Nanobody design against a DUF3090 family protein

The surface covered by the binder ran across several strands of the target, a DUF3090 family protein from Actinomycetota, and onto a neighbouring helix. It offered exposed backbone, hydrophobic side chains and a number of acidic residues. All structures here were computed, so every effect on binding is a prediction rather than a measurement.

Target sequence: MGESVEFESVEFITAGAVGEPGERAFYVQAEGEGQRVALLAEKTQIRSLAQLAQELLGRAGITVTPDDLDEASQRLREPVEPWWRAGSMSLGMDDEAERFVLEVEELPEELDPAEEPGEARFWMTREQLTALAAYAAYAVEAGARETCRLCSRPIDPVEGHVCPAQNGHGPLTT

Starting nanobody: QVQLQESGGGLVQAGGSLRLSCAASGSNFIPGRMGWYRQAPGKQREFVAISLLGRTAYAGSVKGRFTISRDNAKNTVYLQMNSLEPEDTAVYYCNVRLQGQDYWGQGTQVTVSA

Predicted structure:
């Protein structure tokens, strides 16, 4: 049985990945009301969420551009401790296209049929959704296109990459 | 209120193809969960295919022959049915889940003749 939450106005929301190339884990993460929530996702779900966000923003007259990418502000906040695995994700907006809501339901195949799935609702601004969409798209693409030749880690198109192979050894320092 | 409009059913010979469509309207949401179920006469409704935004699943009896897809710009889910067999004859129902609620279409008949 998964926990449920609704943030009427997130302080922070993002969708992306952490971890080593080839072993990255993907999440939706939000903060609000003194609480941090993470939901485990598949790479394909995060790719689809980015596309869904771009579609909904487009209905509101907003085009997501490379200038909307802000990796530093959108990076997942570690440690990432997921509540449950994301099943479905729906995205909606209010009648004035000023407020947006991400609804996530827990993946049902892990539940007793008699139990209710966890549900998460995250209300955000158009600016927050725009940043989420840009970062989610970048996070999905980074592992496939912009990996470091020396260490195979993703390269941030804005902030670059601190290569552990160049700096000797151990974890990244950034 | 969400409304579902199904289309694409009909009569087809075994081995043929059909494409079902289901458009969701009446909401400012793009649904995350959209799917297809079917019910043959005298049988219980059974799962056919589901799209969970970035995830899909199929009933074993249709895997490899049926493909679910979606067009989020139109809030529409499709079921491409290839290599149809007489056992696929049923009323096919569209299902959409939004805001914790399940919505169902009225169903569209698919009849596969030998």
């Amino acid at each position: 049985m998964g926990e449920s939450v609704e943030f009427e106005s997130v302080e922070f929301i993002t969708a992306g990945a952490v971890g080593e190339p080839g072993e990255r884990a993907f999440y939706v993460q939000a903060e609000g009301e003194g609480q941090r929530v993470a939901l485990l996702a598949e790479k394909t779900q995060i790719r689809s969420l980015a596309q869904l966000a771009q579609e909904l923003l487009g209905r509101a007259g907003i085009t997501v551009t490379p200038d909307d990418l802000d990796e530093a502000s959108q990076r997942l906040r570690e440690p990432v401790e997921p509540w449950w695995r994301a099943g479905s994700m729906s995205l909606g907006m209010d009648d004035e296209a000023e407020r947006f809501v991400l609804e996530v339901e827990e993946l049902p195949e892990e539940l007793d049929p008699a139990e209710e799935p966890g549900e998460a609702r995250f209300w955000m601004t158009r600016e927050q959704l725009t940043a989420l969409a840009a970062y989610a798209a970048y996070a999905v693409e980074a592992g496939a296109r912009e990996t470091c030749r020396l260490c195979s880690r993703p390269i941030d198109p804005v902030e670059g990459h601190v290569c552990p192979a160049q700096n000797g050894h151990g974890p990244l320092t950034t | 209120q969400v409304q579902l409009q199904e289309s694409g059913g009909g009569l087809v010979q075994a081995g043929g193809s059909l494409r079902l469509s289901c458009a969701a309207s009446g909401s400012n949401f793009i649904p995350g969960r959209m799917g297809w179920y079917r019910q043959a006469p005298g049988k219980q409704r059974e799962f056919v295919a589901i799209s969970l935004l970035g995830r899909t699943a199929y009933a074993g009896s249709v895997k490899g022959r049926f493909t679910i897809s979606r067009d989020n710009a139109k809030n529409t889910v499709y079921l491409q049915m290839n290599s149809l067999e007489p056992e696929d004859t049923a009323v096919y129902y569209c299902n959409v889940r939004l805001q914790g609620q399940d919505y169902w279409g009225q169903g569209t008949q698919v009849t596969v003749s030998a």

Numbering runs sequentially along each chain, without an antibody scheme. Swaps always refer to the binder, and each round was compared with the parent sequence, the best design up to that point.

1. G32V+Q99Y came out far behind in the prediction. In the parent sequence, G32 of CDR1 had hydrogen-bonded through its backbone to target S90, and Q99 of CDR3 had done likewise with target E103. The variant could not be placed reliably. A branched valine may not have fitted where glycine lay against the strand, though either swap could have been responsible.

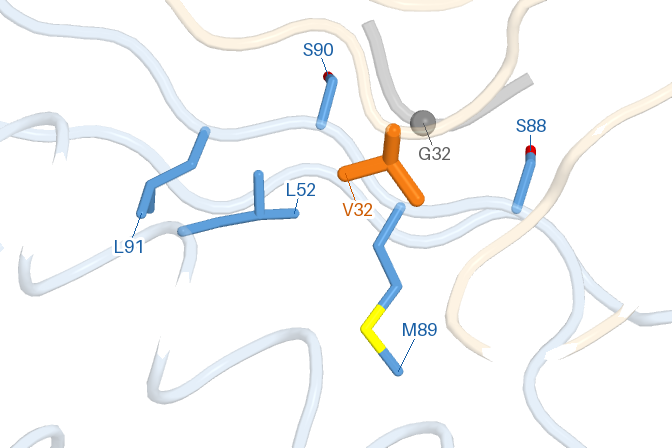
G32V beside target S88, M89, S90 and L91, with the old side chain gray, the new one orange and target residues blue. Throughout, dashed lines are the polar contacts of just the one model drawn; a bond that most other predictions lack is treated as absent in the text.

2. With G54A+Q99Y, predicted affinity rose sharply. In CDR2, A54 traded glycine's backbone hydrogen bond to target T44 for packing against target T44 and Q45. Y99 kept the backbone bond to target E103 while its ring settled against V101 and E103. Binder G100 also bonded to E103, although binder L53 lost contact with target M89. Both new side chains plausibly buried more surface, and the tolerance of Y99 pointed to G32V as the trouble in round 1. This became the parent sequence.

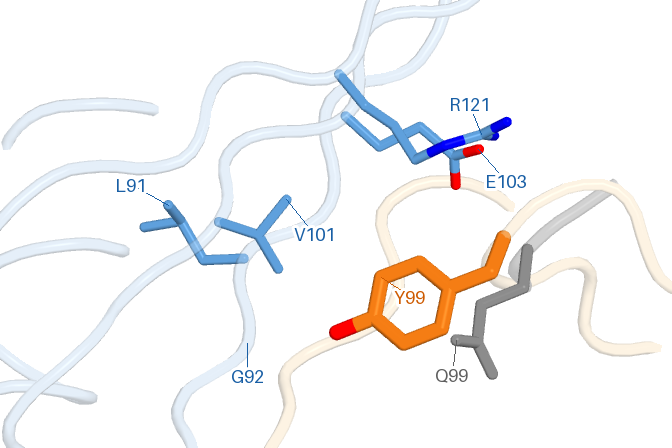
Q99Y with target V101, E103 and R121.

3. R33F+Y99L lowered predicted affinity. R33 in CDR1 had formed a salt bridge with target E105, whereas the uncharged phenylalanine only grazed target S88 and S90. L99 made backbone hydrogen bonds to target E103 and R121 and still lay against E103, but no longer against V101. Losing the charge pair, the tyrosine ring or both could explain the fall.

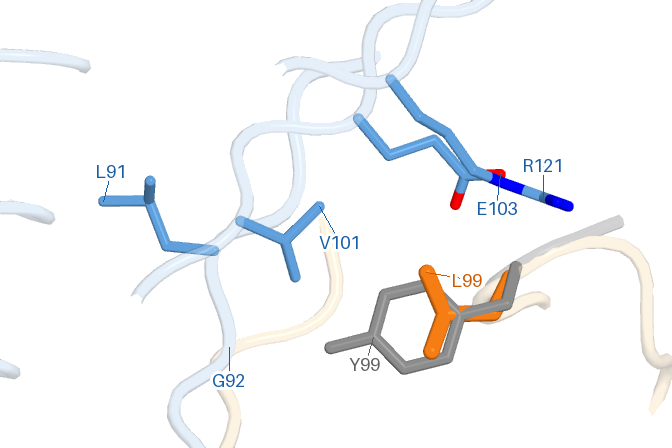
Y99L with target V101, E103 and R121.

4. L52W+L53V, both in CDR2, came out behind in the prediction. W52 kept the leucine's contact with target S88 and extended to P108, while V53 rested on target S48 and L52 just as its predecessor had. No partner was lost, so the contacts did not explain the result.

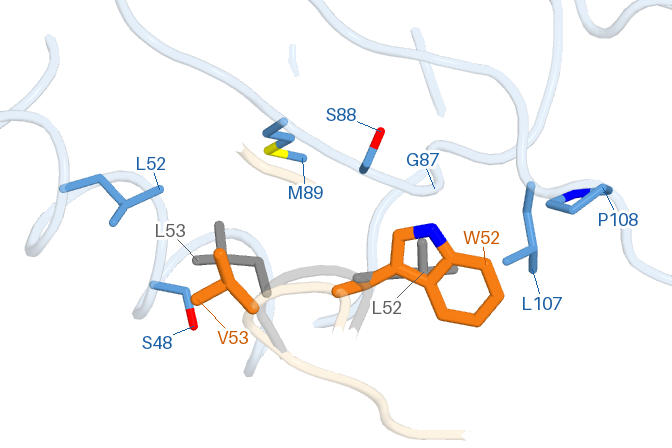
L52W+L53V among target S48, L52, S88 and P108.

5. Predicted affinity rose with S27R+L53T. In CDR1, R27 made the same backbone hydrogen bond to target R59 as the serine had. The visible change was at binder position 53, where threonine left target S48 and L52 on the helix, packed against S88 and M89, and hydrogen-bonded to the M89 backbone. A small hydroxyl-bearing side chain can satisfy exposed strand backbone, which may have helped, though neither swap was tested alone. Both were carried forward.

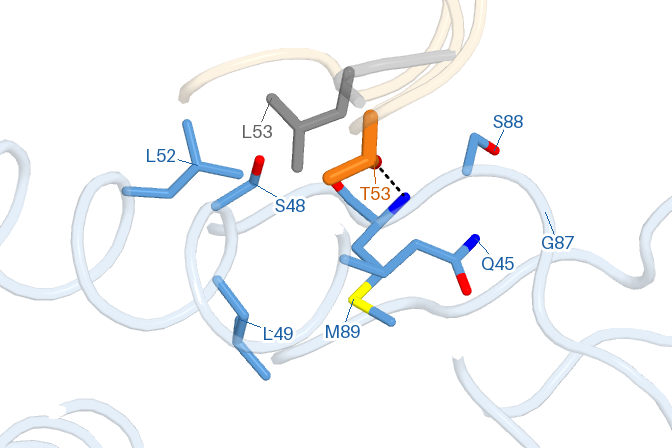
L53T with target S48, L52, S88 and M89.

6. N28F+G100P fell far behind in the prediction. N28 in CDR1 had paired backbones with target M93, packed against it and hydrogen-bonded to target D95. F28 preserved the M93 contacts but could only lean on D95. G100 had lightly touched the target around E103, and P100 held no lasting contact. Nearby, binder R97 lost a salt bridge to target E119, and binder Y99 shifted toward E119, losing target V101 and a backbone bond to R121. Proline is rigid and lacks a backbone NH, so it may have distorted CDR3, but the phenylalanine was also suspect.

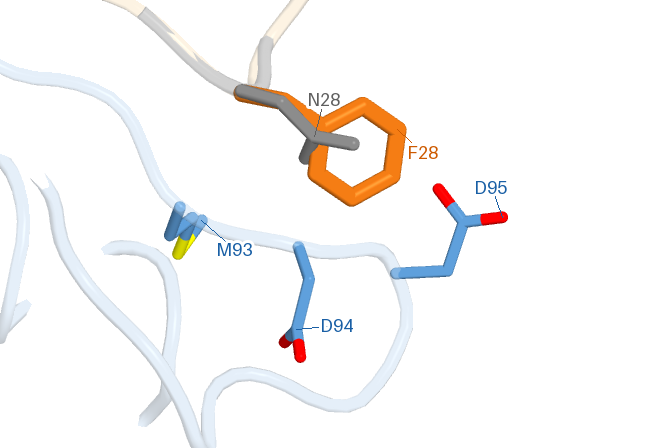
N28F beside target M93, D94 and D95.

7. T53I+R55I+L98F came out ahead in the prediction. I53 gave up the threonine's strand contacts and packed against target L52. In CDR2, I55 stayed on target L107, shedding both the arginine's salt bridge with target E42 and its proximity to the like-charged target R85. In CDR3, L98 had scarcely reached the target, whereas F98 lay across target S90, L91 and G92. Because glycine has no side chain, it can leave room for a flat ring on a strand. Binder Y99 also rearranged, giving up its packing on target E103 and backbone bond to R121 to hydrogen-bond with E6 and rest against R121 and W123. Better hydrophobic coverage was a plausible cause, and the swaps entered the parent sequence together.

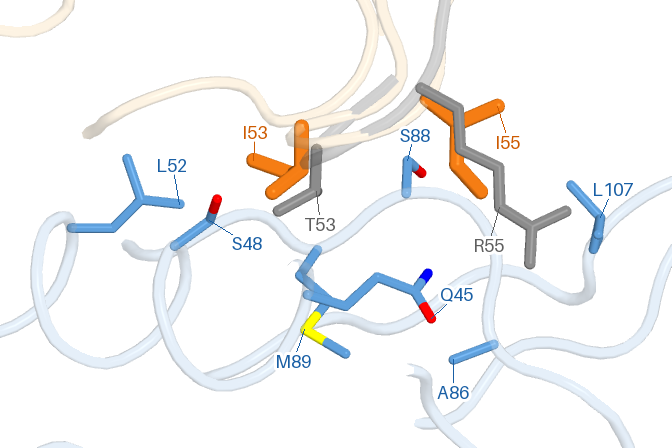
T53I+R55I with target L52, S88, M89 and L107.

8. G26R+L52W+I55Y brought a steep fall in predicted affinity. G26 in CDR1 had only brushed target R59, and R26 formed a salt bridge with target D95. W52 spread beyond target S88 onto G87, L107 and P108, and Y55 added target Q45 to its L107 contact. Meanwhile, binder N28 lost its hydrogen bond to D95, gaining one to the target M93 backbone, and binder F98 slipped off target G92. The bulkier residues may have disturbed a good fit despite their added contacts. As in round 4, tryptophan at 52 accompanied a loss.

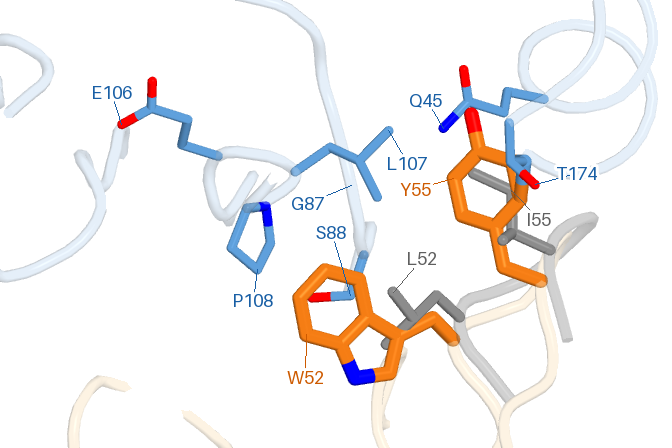
L52W+I55Y with target Q45, G87, S88, L107 and P108.

9. For F98A+Y99L, predicted affinity fell. A98 merely skimmed target S90 and E103, uncovering the strand where the phenylalanine had lain. L99 kept the backbone bond to target E103 but lost the tyrosine's contacts with E6, R121 and W123. New packing of binder I55 on target Q45 and binder R97 on target E105 did not compensate. The CDR3 rings thus appeared useful as a pair, though their separate shares remained unknown.

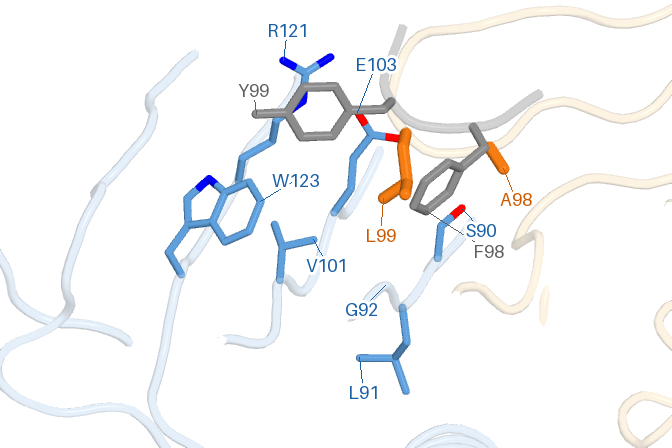
F98A+Y99L with target S90, G92, E103, R121 and W123.

10. N28F+P31H ended far behind in the prediction. The variant had no dependable placement, so the contacts of N28 with target M93 and D95 could not be followed. P31 had made only glancing contact with target M89 and S90, but a proline can help by holding a loop in shape. Since N28F had also accompanied a large loss in round 6, either swap might have unsettled CDR1.

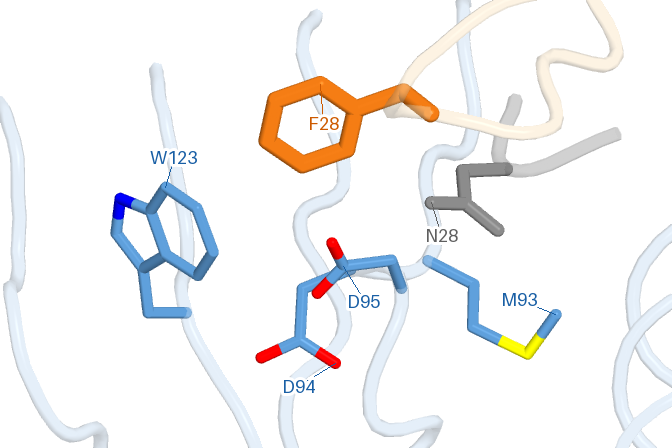
N28F near target M93, D95 and W123.

11. L52I+I53P came out behind the parent sequence in the prediction. I52 kept target S88 and added G87, while P53 only brushed target S48 and L52, where the isoleucine had packed against L52. Proline probably reached the helix poorly or constrained CDR2, although a cost from I52 could not be excluded.

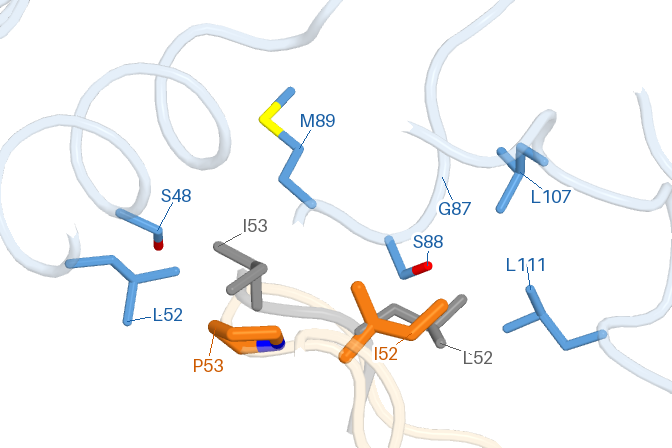
L52I+I53P with target S48, L52, G87 and S88.

12. Predicted affinity dropped steeply with P31A+R33L. The binder adopted a different pose, in which A31 had no consistent target contact and L33 lay against target E55 in place of the arginine's salt bridge to E105. Together with rounds 3 and 10, this suggested that the proline's rigidity and the arginine's charge helped position CDR1, though neither was changed alone.

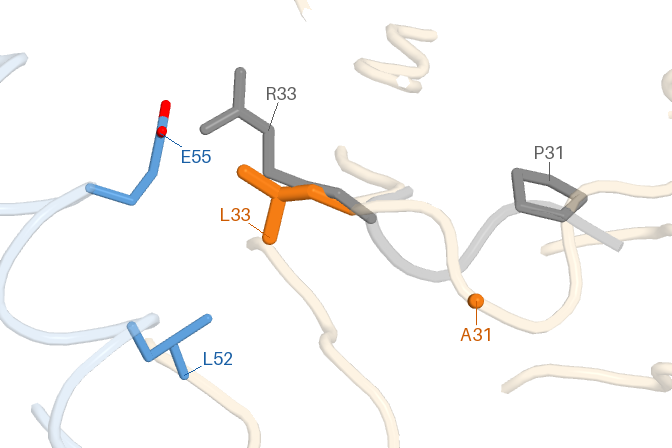
P31A+R33L near target L52 and E55, with the old binder laid onto the new pose.

13. N28L+I53L left predicted affinity about level. L28 retained the backbone pairing and packing with target M93, and rested against D95 without a hydrogen bond. L53 touched target S48 as well as L52. Binder F98 lost target G92, and binder G100 lost its backbone bond to target E103. The D95 hydrogen bond therefore seemed dispensable, so any harm from phenylalanine at 28 more likely came from its bulk or shape. The parent sequence was kept.

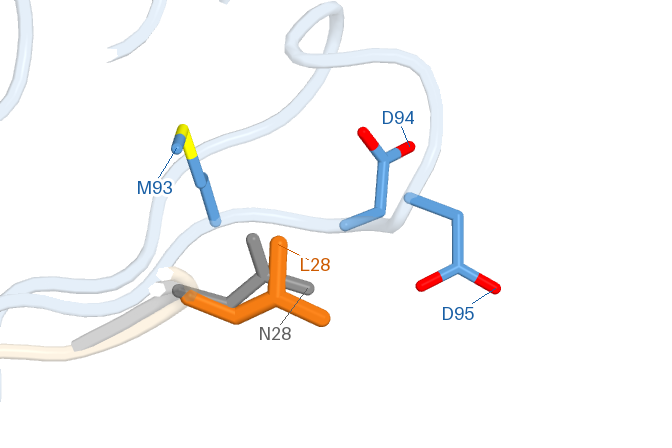
N28L beside target M93, D94 and D95.

14. F29L+I30E+Y99G came out far behind in the prediction. In CDR1, F29 had hydrogen-bonded through its backbone to target R59, and I30 had nestled against target L52, E55, L56 and R59 while pairing backbones with L91. The variant moved to another site, where E30 met target H161, G99 paired backbones with target E159, and L29 found no steady partner. A carboxylate would be expected to suit the original leucine-lined spot poorly, especially beside E55, but the loss of the aromatic rings may also have contributed.

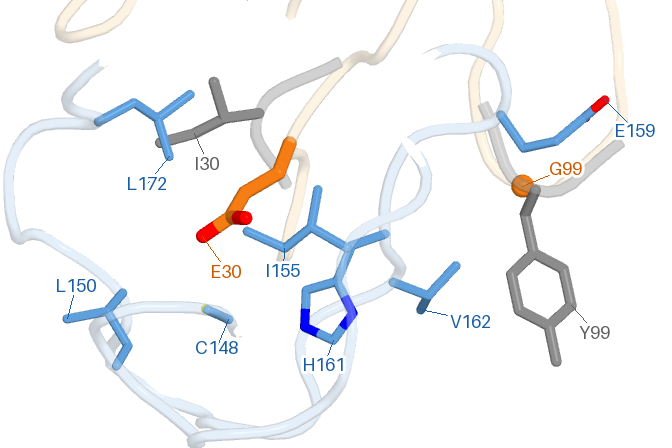
I30E+Y99G near target E159, H161 and V162, with the old binder laid onto the new pose.

15. With I30K+I55Q, predicted affinity fell a long way. The isoleucine against the target helix became charged, the one against target L107 became polar, and no trustworthy pose emerged. Position 55 had earlier held arginine within an intact interface, so lysine at 30 was the likelier cause. With round 14, this suggested that the spot disfavoured charge of either sign.

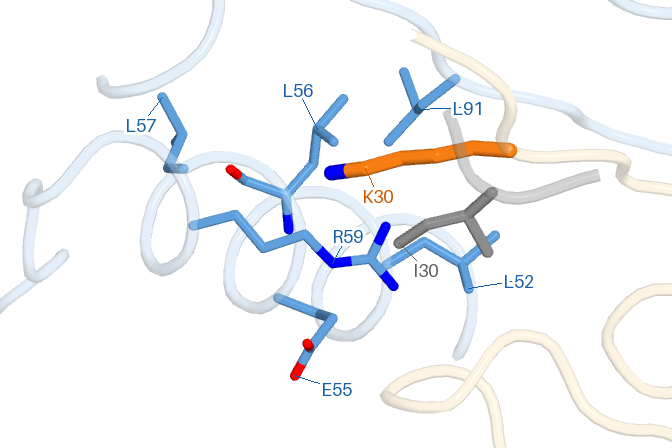
I30K among target L52, E55, L56, R59 and L91, with the variant laid onto the earlier design's pose.

The best design overall came from round 7 and differed from the start by S27R+L53I+G54A+R55I+L98F+Q99Y. It came out far ahead of the start in the prediction, with a confidently modelled interface.

Final nanobody: QVQLQESGGGLVQAGGSLRLSCAASGRNFIPGRMGWYRQAPGKQREFVAISLIAITAYAGSVKGRFTISRDNAKNTVYLQMNSLEPEDTAVYYCNVRFYGQDYWGQGTQVTVSA

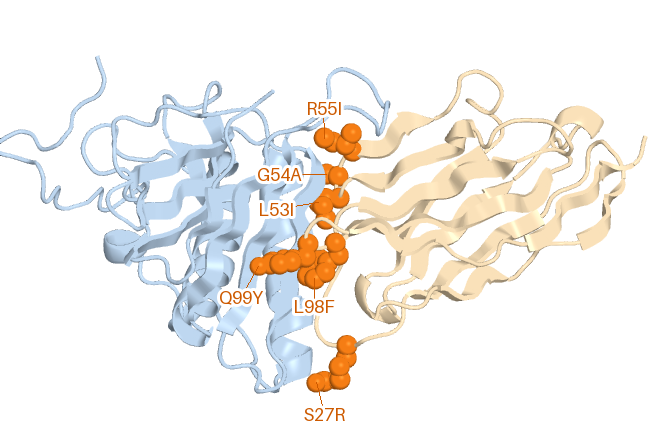
The final complex, with the target pale blue, the binder pale orange and the side chains that differ from the start as orange spheres.

The predictions favoured a CDR1 that met the target strand through the backbones of binder positions 28, 30 and 32, with hydrophobic I30 against the helix, rigid P31, small G32 and positive R33 facing target E105. Position 28 accepted asparagine or leucine. In CDR2, they favoured modest side chains: leucine at 52, isoleucine or leucine at 53 (threonine also served), alanine at 54 and isoleucine at 55. In CDR3, they favoured aromatic F98 over target S90 to G92 and Y99 against target R121 and W123, flanked by positive R97 near target E105 and E119 and flexible G100.

Although the swaps were only tested in combination, the predictions argued against charge at binder position 30, valine at 32, phenylalanine at 28, tryptophan at 52 and proline at 53 or 100, and against removing P31, R33 or the CDR3 rings.